# Designing a minibinder against a Clostridiaceae acylphosphatase

This site on the acylphosphatase from Clostridiaceae bacterium posed a mixed chemical problem: a binder had to cover exposed aromatic rings while also accommodating charged side chains and the bare backbone of a glycine-rich loop. The starting design was an 89-residue helical minibinder. All structures and binding effects here were computed, and none has been tested experimentally.

Target sequence: MVRDFFIIKGYVQGVGFRYFVSYTAKLYDLTGWIKNCDDGSVQMEAQGKKDSLEEFINKIKIGNGFCEIEDIFINEIKPVKNERNFKIIY

Starting binder: SEFFFDDEDAKIISRELIRELDNMEKRTESEEMKKFLEQLKEVAKEILAGFPSEELKEKLEKILESNDPAFRFVFFEIIQVIEKLIDSQ

Modelled complex:
């Protein structure tokens, strides 16, 4: 199990991006969370099998057709136990 | 699990969803997609206005039936959130 923390910059808020990411994470059996930040970025954590996380990252980079991703910053962090869902934090 | 939203969360989520649907509607060139997004936005506004849940469920199902079936997959999570908002009334 691998866990990554993401900071995503660009035109990524208010364009369905969190919903697209949440759906995609569930397809790859990932757990974690995503939220809009006050600075206009999106932050998220995602956890699962290494190969699934790599495919997920490739999918979100393509986007949902409504967003424009300028930068993605990714740092590996310590996995958590007993996380069972992927959720949007409002 | 997230069976229901509480009242305050439901209002916040509904208002954010209306803004996101409005922005997405303005960013697509597809007239079919604009129509669908406008219809979803209308449901979210009616949730805030306190329309009866059974009427909203019927309206949503008719929207899904009268539009491109692919939109159920493209907008799956948004549709799920709308359904949960309706059930939280």
């Amino acid at each position: 199990m691998v866990r990554d923390f993401f900071i995503i910059k660009g035109y990524v808020q208010g364009v369905g991006f969190r919903y697209f990411v949440s759906y995609t994470a569930k397809l790859y059996d990932l757990t974690g969370w995503i939220k809009n930040c006050d600075d206009g970025s999106v932050q998220m954590e995602a956890q699962g099998k290494k190969d699934s996380l790599e495919e997920f990252i490739n999918k979100i980079k393509i986007g949902n057709g409504f967003c424009e991703i300028e930068d993605i910053f990714i740092n590996e962090i310590k996995p958590v136990k007993n996380e069972r869902n992927f959720k949007i934090i409002y | 699990s997230e069976f229901f939203f509480d009242d305050e969360d439901a209002k916040i989520i509904s208002r954010e969803l209306i803004r996101e649907l409005d922005n997405m509607e303005k960013r697509t060139e597809s007239e079919e997609m604009k129509k669908f997004l406008e219809q979803l936005k209308e449901v979210a506004k009616e949730i805030l206005a306190g329309f009866p849940s059974e009427e909203l469920k019927e309206k949503l199902e008719k929207i899904l039936e009268s539009n491109d079936p692919a939109f159920r997959f493209v907008f799956f999570e948004i549709i799920q959130v709308i359904e949960k908002l309706i059930d939280s009334q």

Binder helix 1 faced the target's G14–V15–G16 loop, R18 and Y19, while helix 4 lay along target Y19, S22, Y23 and K26. Binder helices 1, 2 and 4 met at target F66. Each trial made one change to the running best, initially the starting design.

## Trial 1: E20->D

E20->D was predicted to leave binding about the same. In helix 1, binder E20 had hydrogen-bonded to the backbone of target G14 and G16, packed against G14 and Y19, and formed a salt bridge with R18. The shorter aspartate kept only the G14 contact and the salt bridge. The lost contacts did not explain the even result, and the change was not kept.

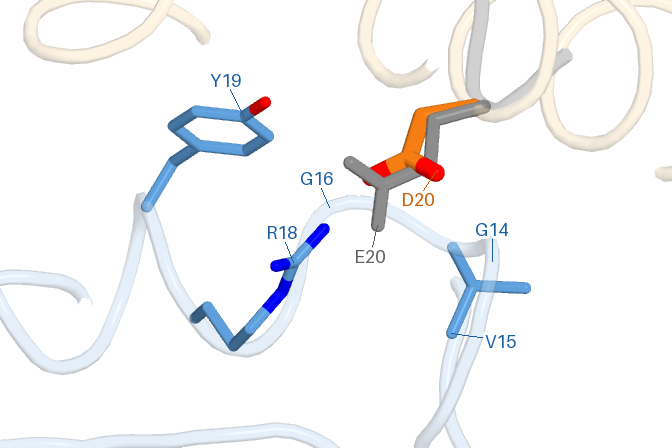
E20->D beside target G14, V15, G16, R18 and Y19, with the old side chain gray, the new one orange and target residues blue. The close-ups each come from a single predicted structure, whose polar contacts are dashed; the description keeps to bonds found in a majority of the models.

## Trial 2: K57->R

Carrying K57->R, the binder improved in predicted binding. Neither lysine nor arginine at this helix 3 position made lasting contact with the target, so the contacts offered no explanation. This variant became the running best.

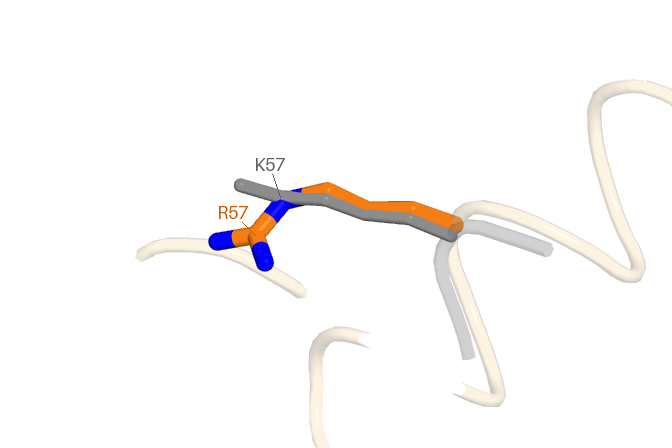
K57->R, with no target residue near enough to be drawn.

## Trial 3: F76->V

With F76->V, the binder's modelled hold was looser. Binder F76, in helix 4, had rested against target Y23, and the valine variant could not be placed reliably. A small branched side chain probably could not replace the ring's broad surface. F76 stayed.

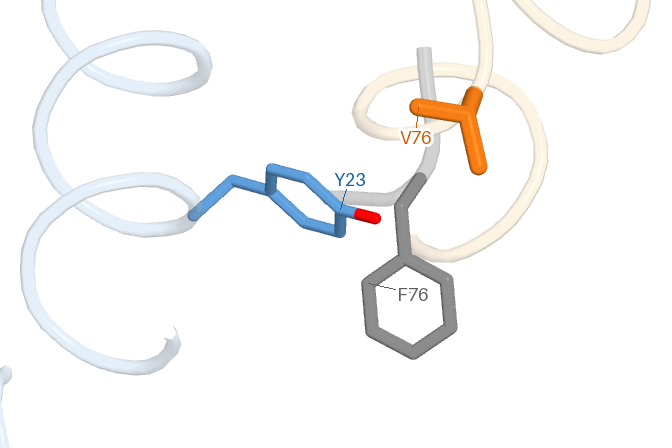
F76->V beside target Y23.

## Trial 4: N23->G

After N23->G, the binder was expected to bind much more readily. Binder N23, in helix 1, had hydrogen-bonded to the backbone of target G14, whereas glycine only grazed G14 and V15. Glycine usually destabilizes a helix, but removing the side chain may have let this one settle against the loop. Consistent with that, binder E20 now also hydrogen-bonded to the target's V15 backbone. The running best now carried R57 and G23.

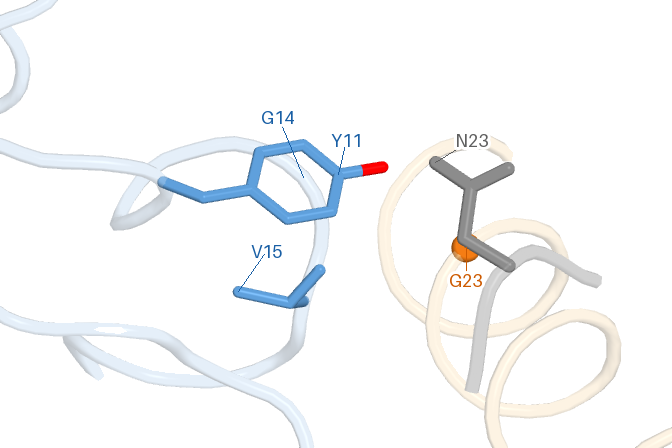
N23->G beside target Y11, G14 and V15.

## Trial 5: E77->L

The E77->L variant was predicted to associate far less readily than the running best. In helix 4, binder E77 had packed against target Y19 and S22, hydrogen-bonded to S22 and formed a salt bridge with K26. Leucine kept only Y19. The binder shifted, gaining contacts with target G16 and F20 but pulling its F75 off target F66 and its I78 off Y19. The polar links may have held helix 4 in register, and E77 stayed.

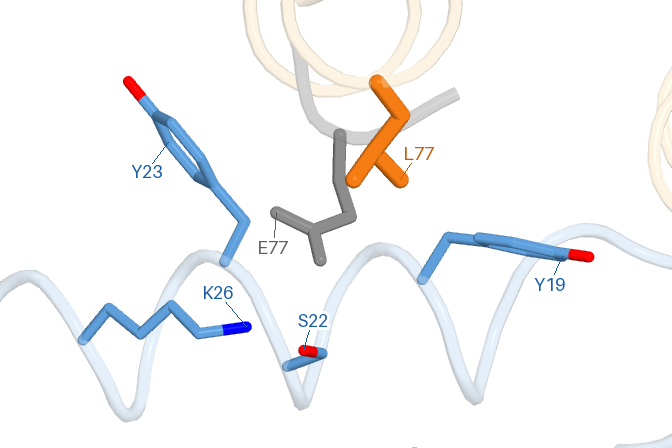
E77->L beside target Y19, S22, Y23 and K26.

## Trial 6: L17->A

For the L17->A variant, computed binding deteriorated sharply. Binder L17, in helix 1, had lain against target Y19, which alanine hardly reached. A lone methyl group probably left the ring poorly covered. The change was dropped.

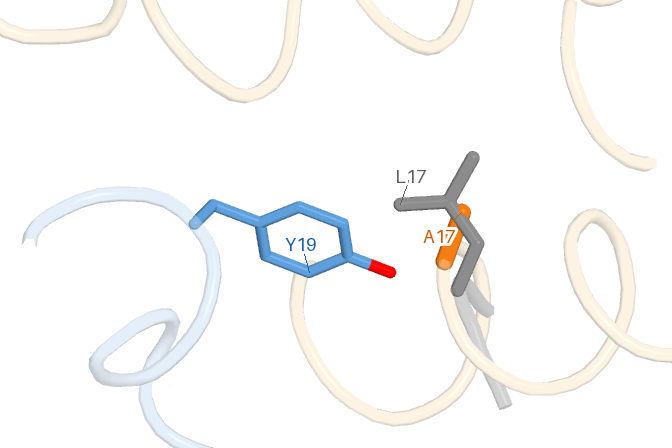
L17->A beside target Y19.

## Trial 7: M24->Y

M24->Y was predicted to reduce binding greatly. Binder M24, in helix 1, had fitted against target V15, G16 and F66, and with tyrosine no dependable binding arrangement emerged. Flexible methionine can follow an uneven surface, where a rigid ring may have been too bulky. M24 stayed.

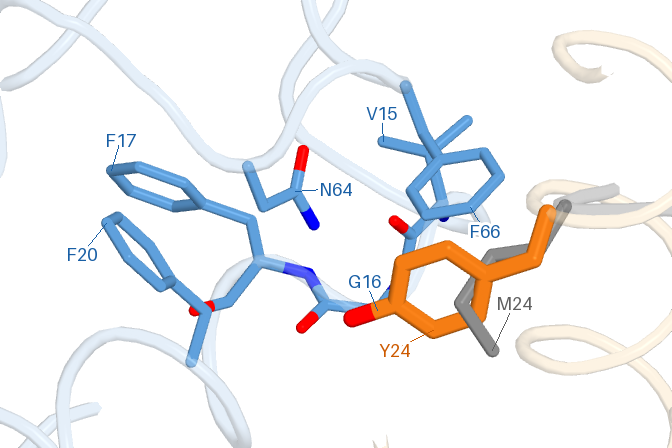
M24->Y laid onto the earlier design's pose, with target V15, G16, F17, F20, N64 and F66.

## Trial 8: R27->M

Carrying R27->M, the binder was impaired in predicted binding. Binder R27, in helix 1, had packed against target Y11 and F66, hydrogen-bonded to the F66 backbone and paired with E68. Methionine retained only Y11, suggesting that a long side chain was not enough without arginine's charged, hydrogen-bonding tip. R27 stayed.

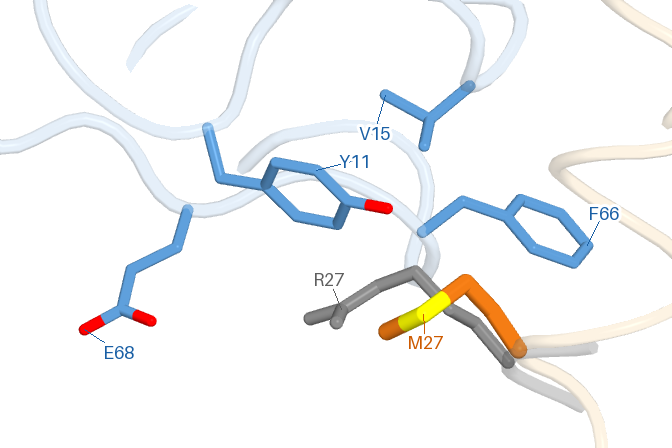
R27->M beside target Y11, V15, F66 and E68.

## Trial 9: E20->L

With E20->L, the modelled hold was much looser. Binder E20 had engaged the backbone of target G14, V15 and G16 along with the charge of R18. Leucine could do neither, and the model found no convincing placement. Covering those polar groups with hydrocarbon was probably costly, and the change was dropped.

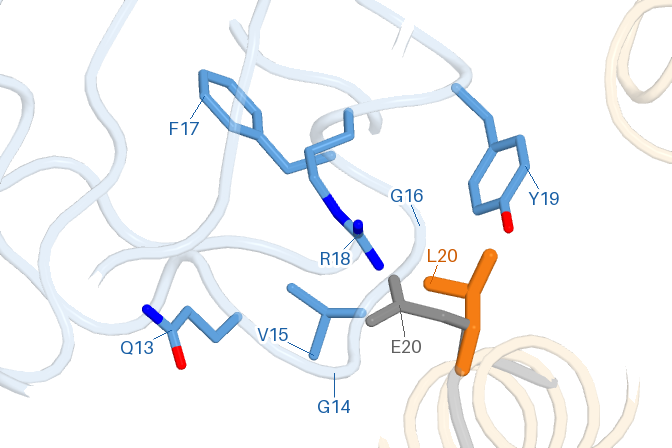
E20->L laid onto the earlier design's pose, with target Q13 through Y19.

## Trial 10: L17->D

After L17->D, the binder was expected to bind far less readily. The leucine that had covered target Y19 gave way to a short, charged group, and the binding arrangement became uncertain. A carboxylate is costly to strip of water and probably suited the ring poorly. L17 stayed.

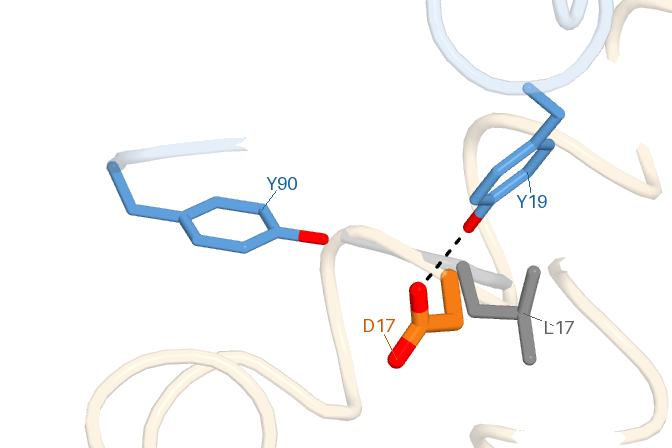
L17->D beside target Y19 and Y90.

## Trial 11: E77->H

The E77->H variant was predicted to associate much less readily. Histidine packed against target Y19, F20 and Y23, and binder E20 gained contact with target G16, but glutamate's links to S22 and K26 were gone. Aromatic contact apparently did not compensate, and the change was dropped.

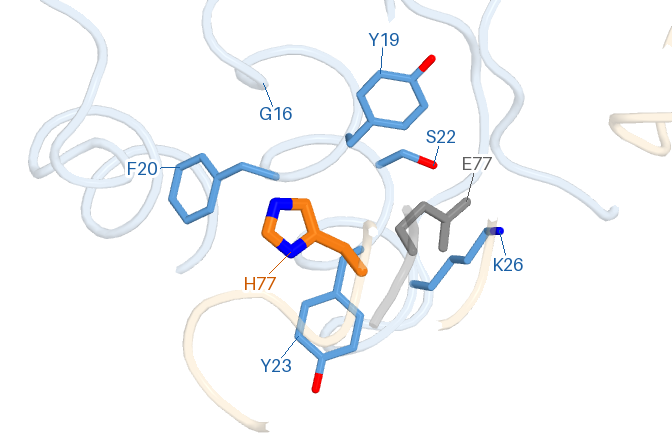
E77->H beside target G16, Y19, F20, S22, Y23 and K26.

## Trial 12: M33->R

For the M33->R variant, computed binding deteriorated steeply. Binder M33, in helix 2, had packed against target F66, whereas arginine found no stable partner on the target. Binder E77 also lost target S22 and K26 and picked up F20. A charge in this nonpolar cluster may have disturbed the wider interface, and M33 stayed.

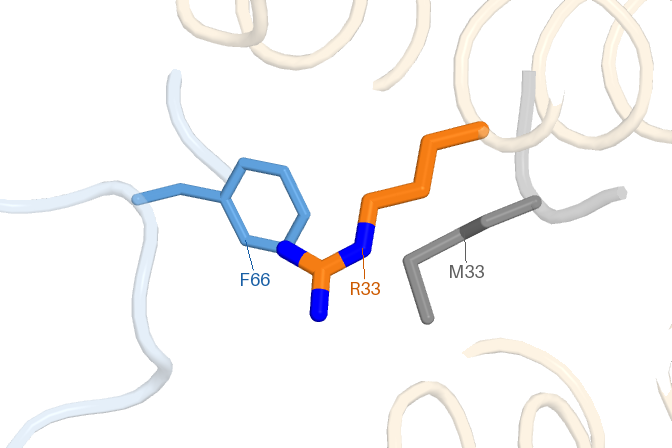
M33->R beside target F66.

## Trial 13: L17->F

L17->F was predicted to reduce binding substantially. Like leucine, phenylalanine packed against target Y19. Elsewhere, contacts formed with target G16 and F20, but binder M33 lost target F66 and binder E77 lost target S22. The larger ring may have nudged the binder out of position, and the change was dropped.

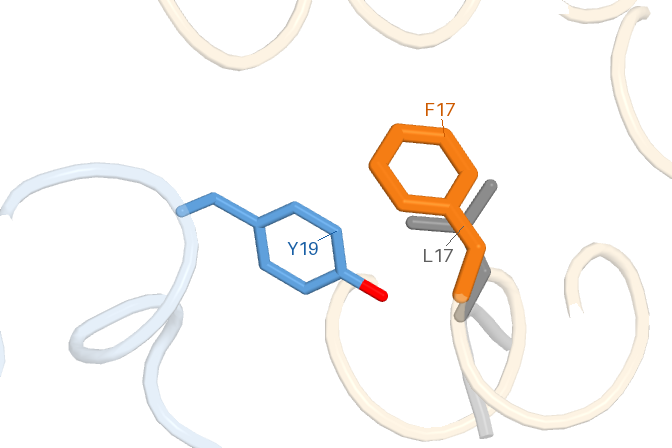
L17->F beside target Y19.

## Trial 14: E20->Q

Carrying E20->Q, the binder was severely impaired in predicted binding and could not be positioned with confidence. Glutamine nearly matches glutamate in shape but is neutral. This suggested that the negative charge mattered for engaging target R18 and the loop backbone. The change was not kept.

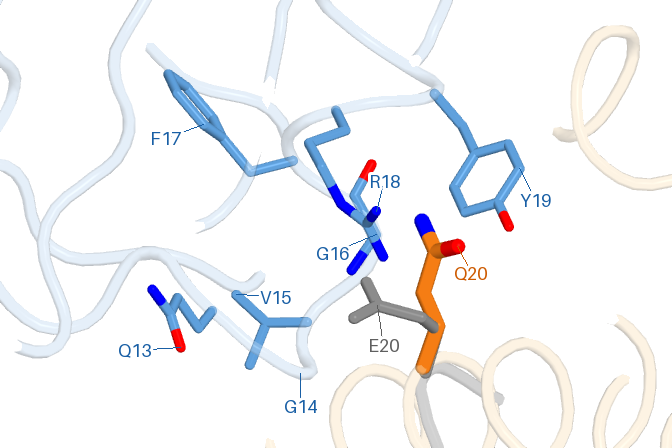
E20->Q laid onto the earlier design's pose, with target Q13 through Y19.

## Trial 15: E77->I

With E77->I, the modelled hold was far looser. Isoleucine touched target Y19 but lost S22 and K26. The binder moved, bringing its F4 onto target S22, Y23 and K26, while its F75 left target F66 and its I78 and V81 left Y19. Helix 4 again seemed to slip without its carboxylate, so E77 stayed.

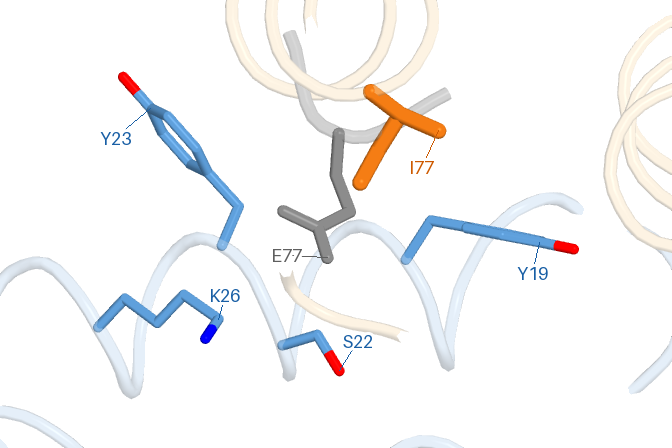
E77->I beside target Y19, S22, Y23 and K26.

## Trial 16: E20->D

After E20->D, this time alongside G23 and R57, the binder was expected to bind much more readily. Aspartate gave up glutamate's hydrogen bond to target G14 but kept those to the V15 and G16 backbone and the salt bridge with R18. It packed against G14, Y19 and now G16.

In trial 1, the same change had lost the backbone bonds. Nearby binder G23 plausibly let the shorter acid reach the loop, although no variant separated its role from that of R57. D20 joined the running best.

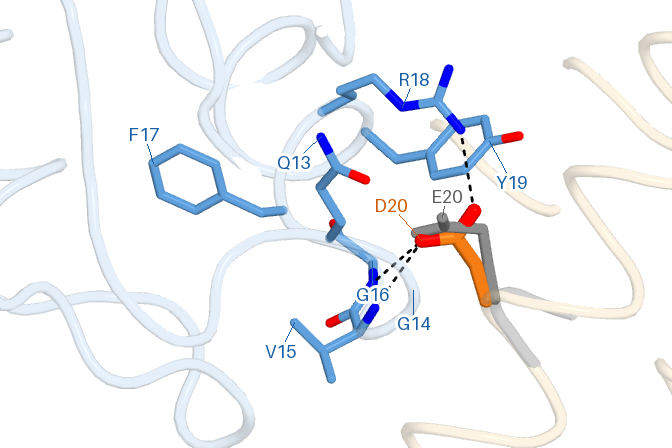
E20->D beside target Q13 through Y19.

## Trial 17: E77->L

The E77->L variant, now built on the D20 design, was predicted to associate less readily. Leucine packed against target Y19, S22 and Y23 but could not replace the hydrogen bond to S22 or the salt bridge with K26. The penalty was milder than in trial 5, perhaps because D20 steadied the complex. E77 stayed.

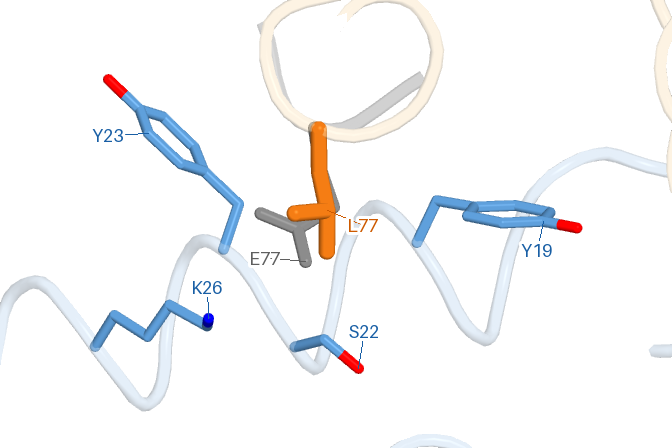
E77->L beside target Y19, S22, Y23 and K26.

## The final design

The best design overall came from trial 16 and carried K57->R, N23->G and E20->D. Its interface was modelled with confidence, and its predicted binding was far better than the starting design's.

Final binder: SEFFFDDEDAKIISRELIRDLDGMEKRTESEEMKKFLEQLKEVAKEILAGFPSEELREKLEKILESNDPAFRFVFFEIIQVIEKLIDSQ

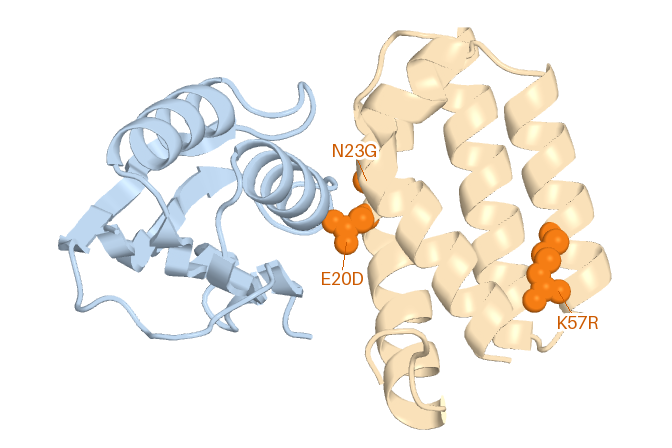
The final complex, with the target pale blue, the binder pale orange and side chains that differ from the start as orange spheres.

## What this target wants from a binder

The predictions favored an acid at binder position 20, facing the target's loop backbone and R18, ideally aspartate with glycine at binder position 23. They also favored binder E77 against target S22 and K26, and binder R27 against target E68 and the F66 backbone. Every uncharged replacement tried at positions 20, 27 and 77 weakened predicted binding. Binder R57 helped for reasons the contacts did not reveal.

Against the target's rings, the models preferred well-fitted nonpolar side chains: binder L17 on Y19, M24 and M33 on F66, and F76 on Y23. Binder I13, E16, F75, I78 and V81 also made contact but were never varied. The predictions argued against smaller side chains at binder positions 17 and 76, bulky rings at 17 and 24, and charges at 17 and 33.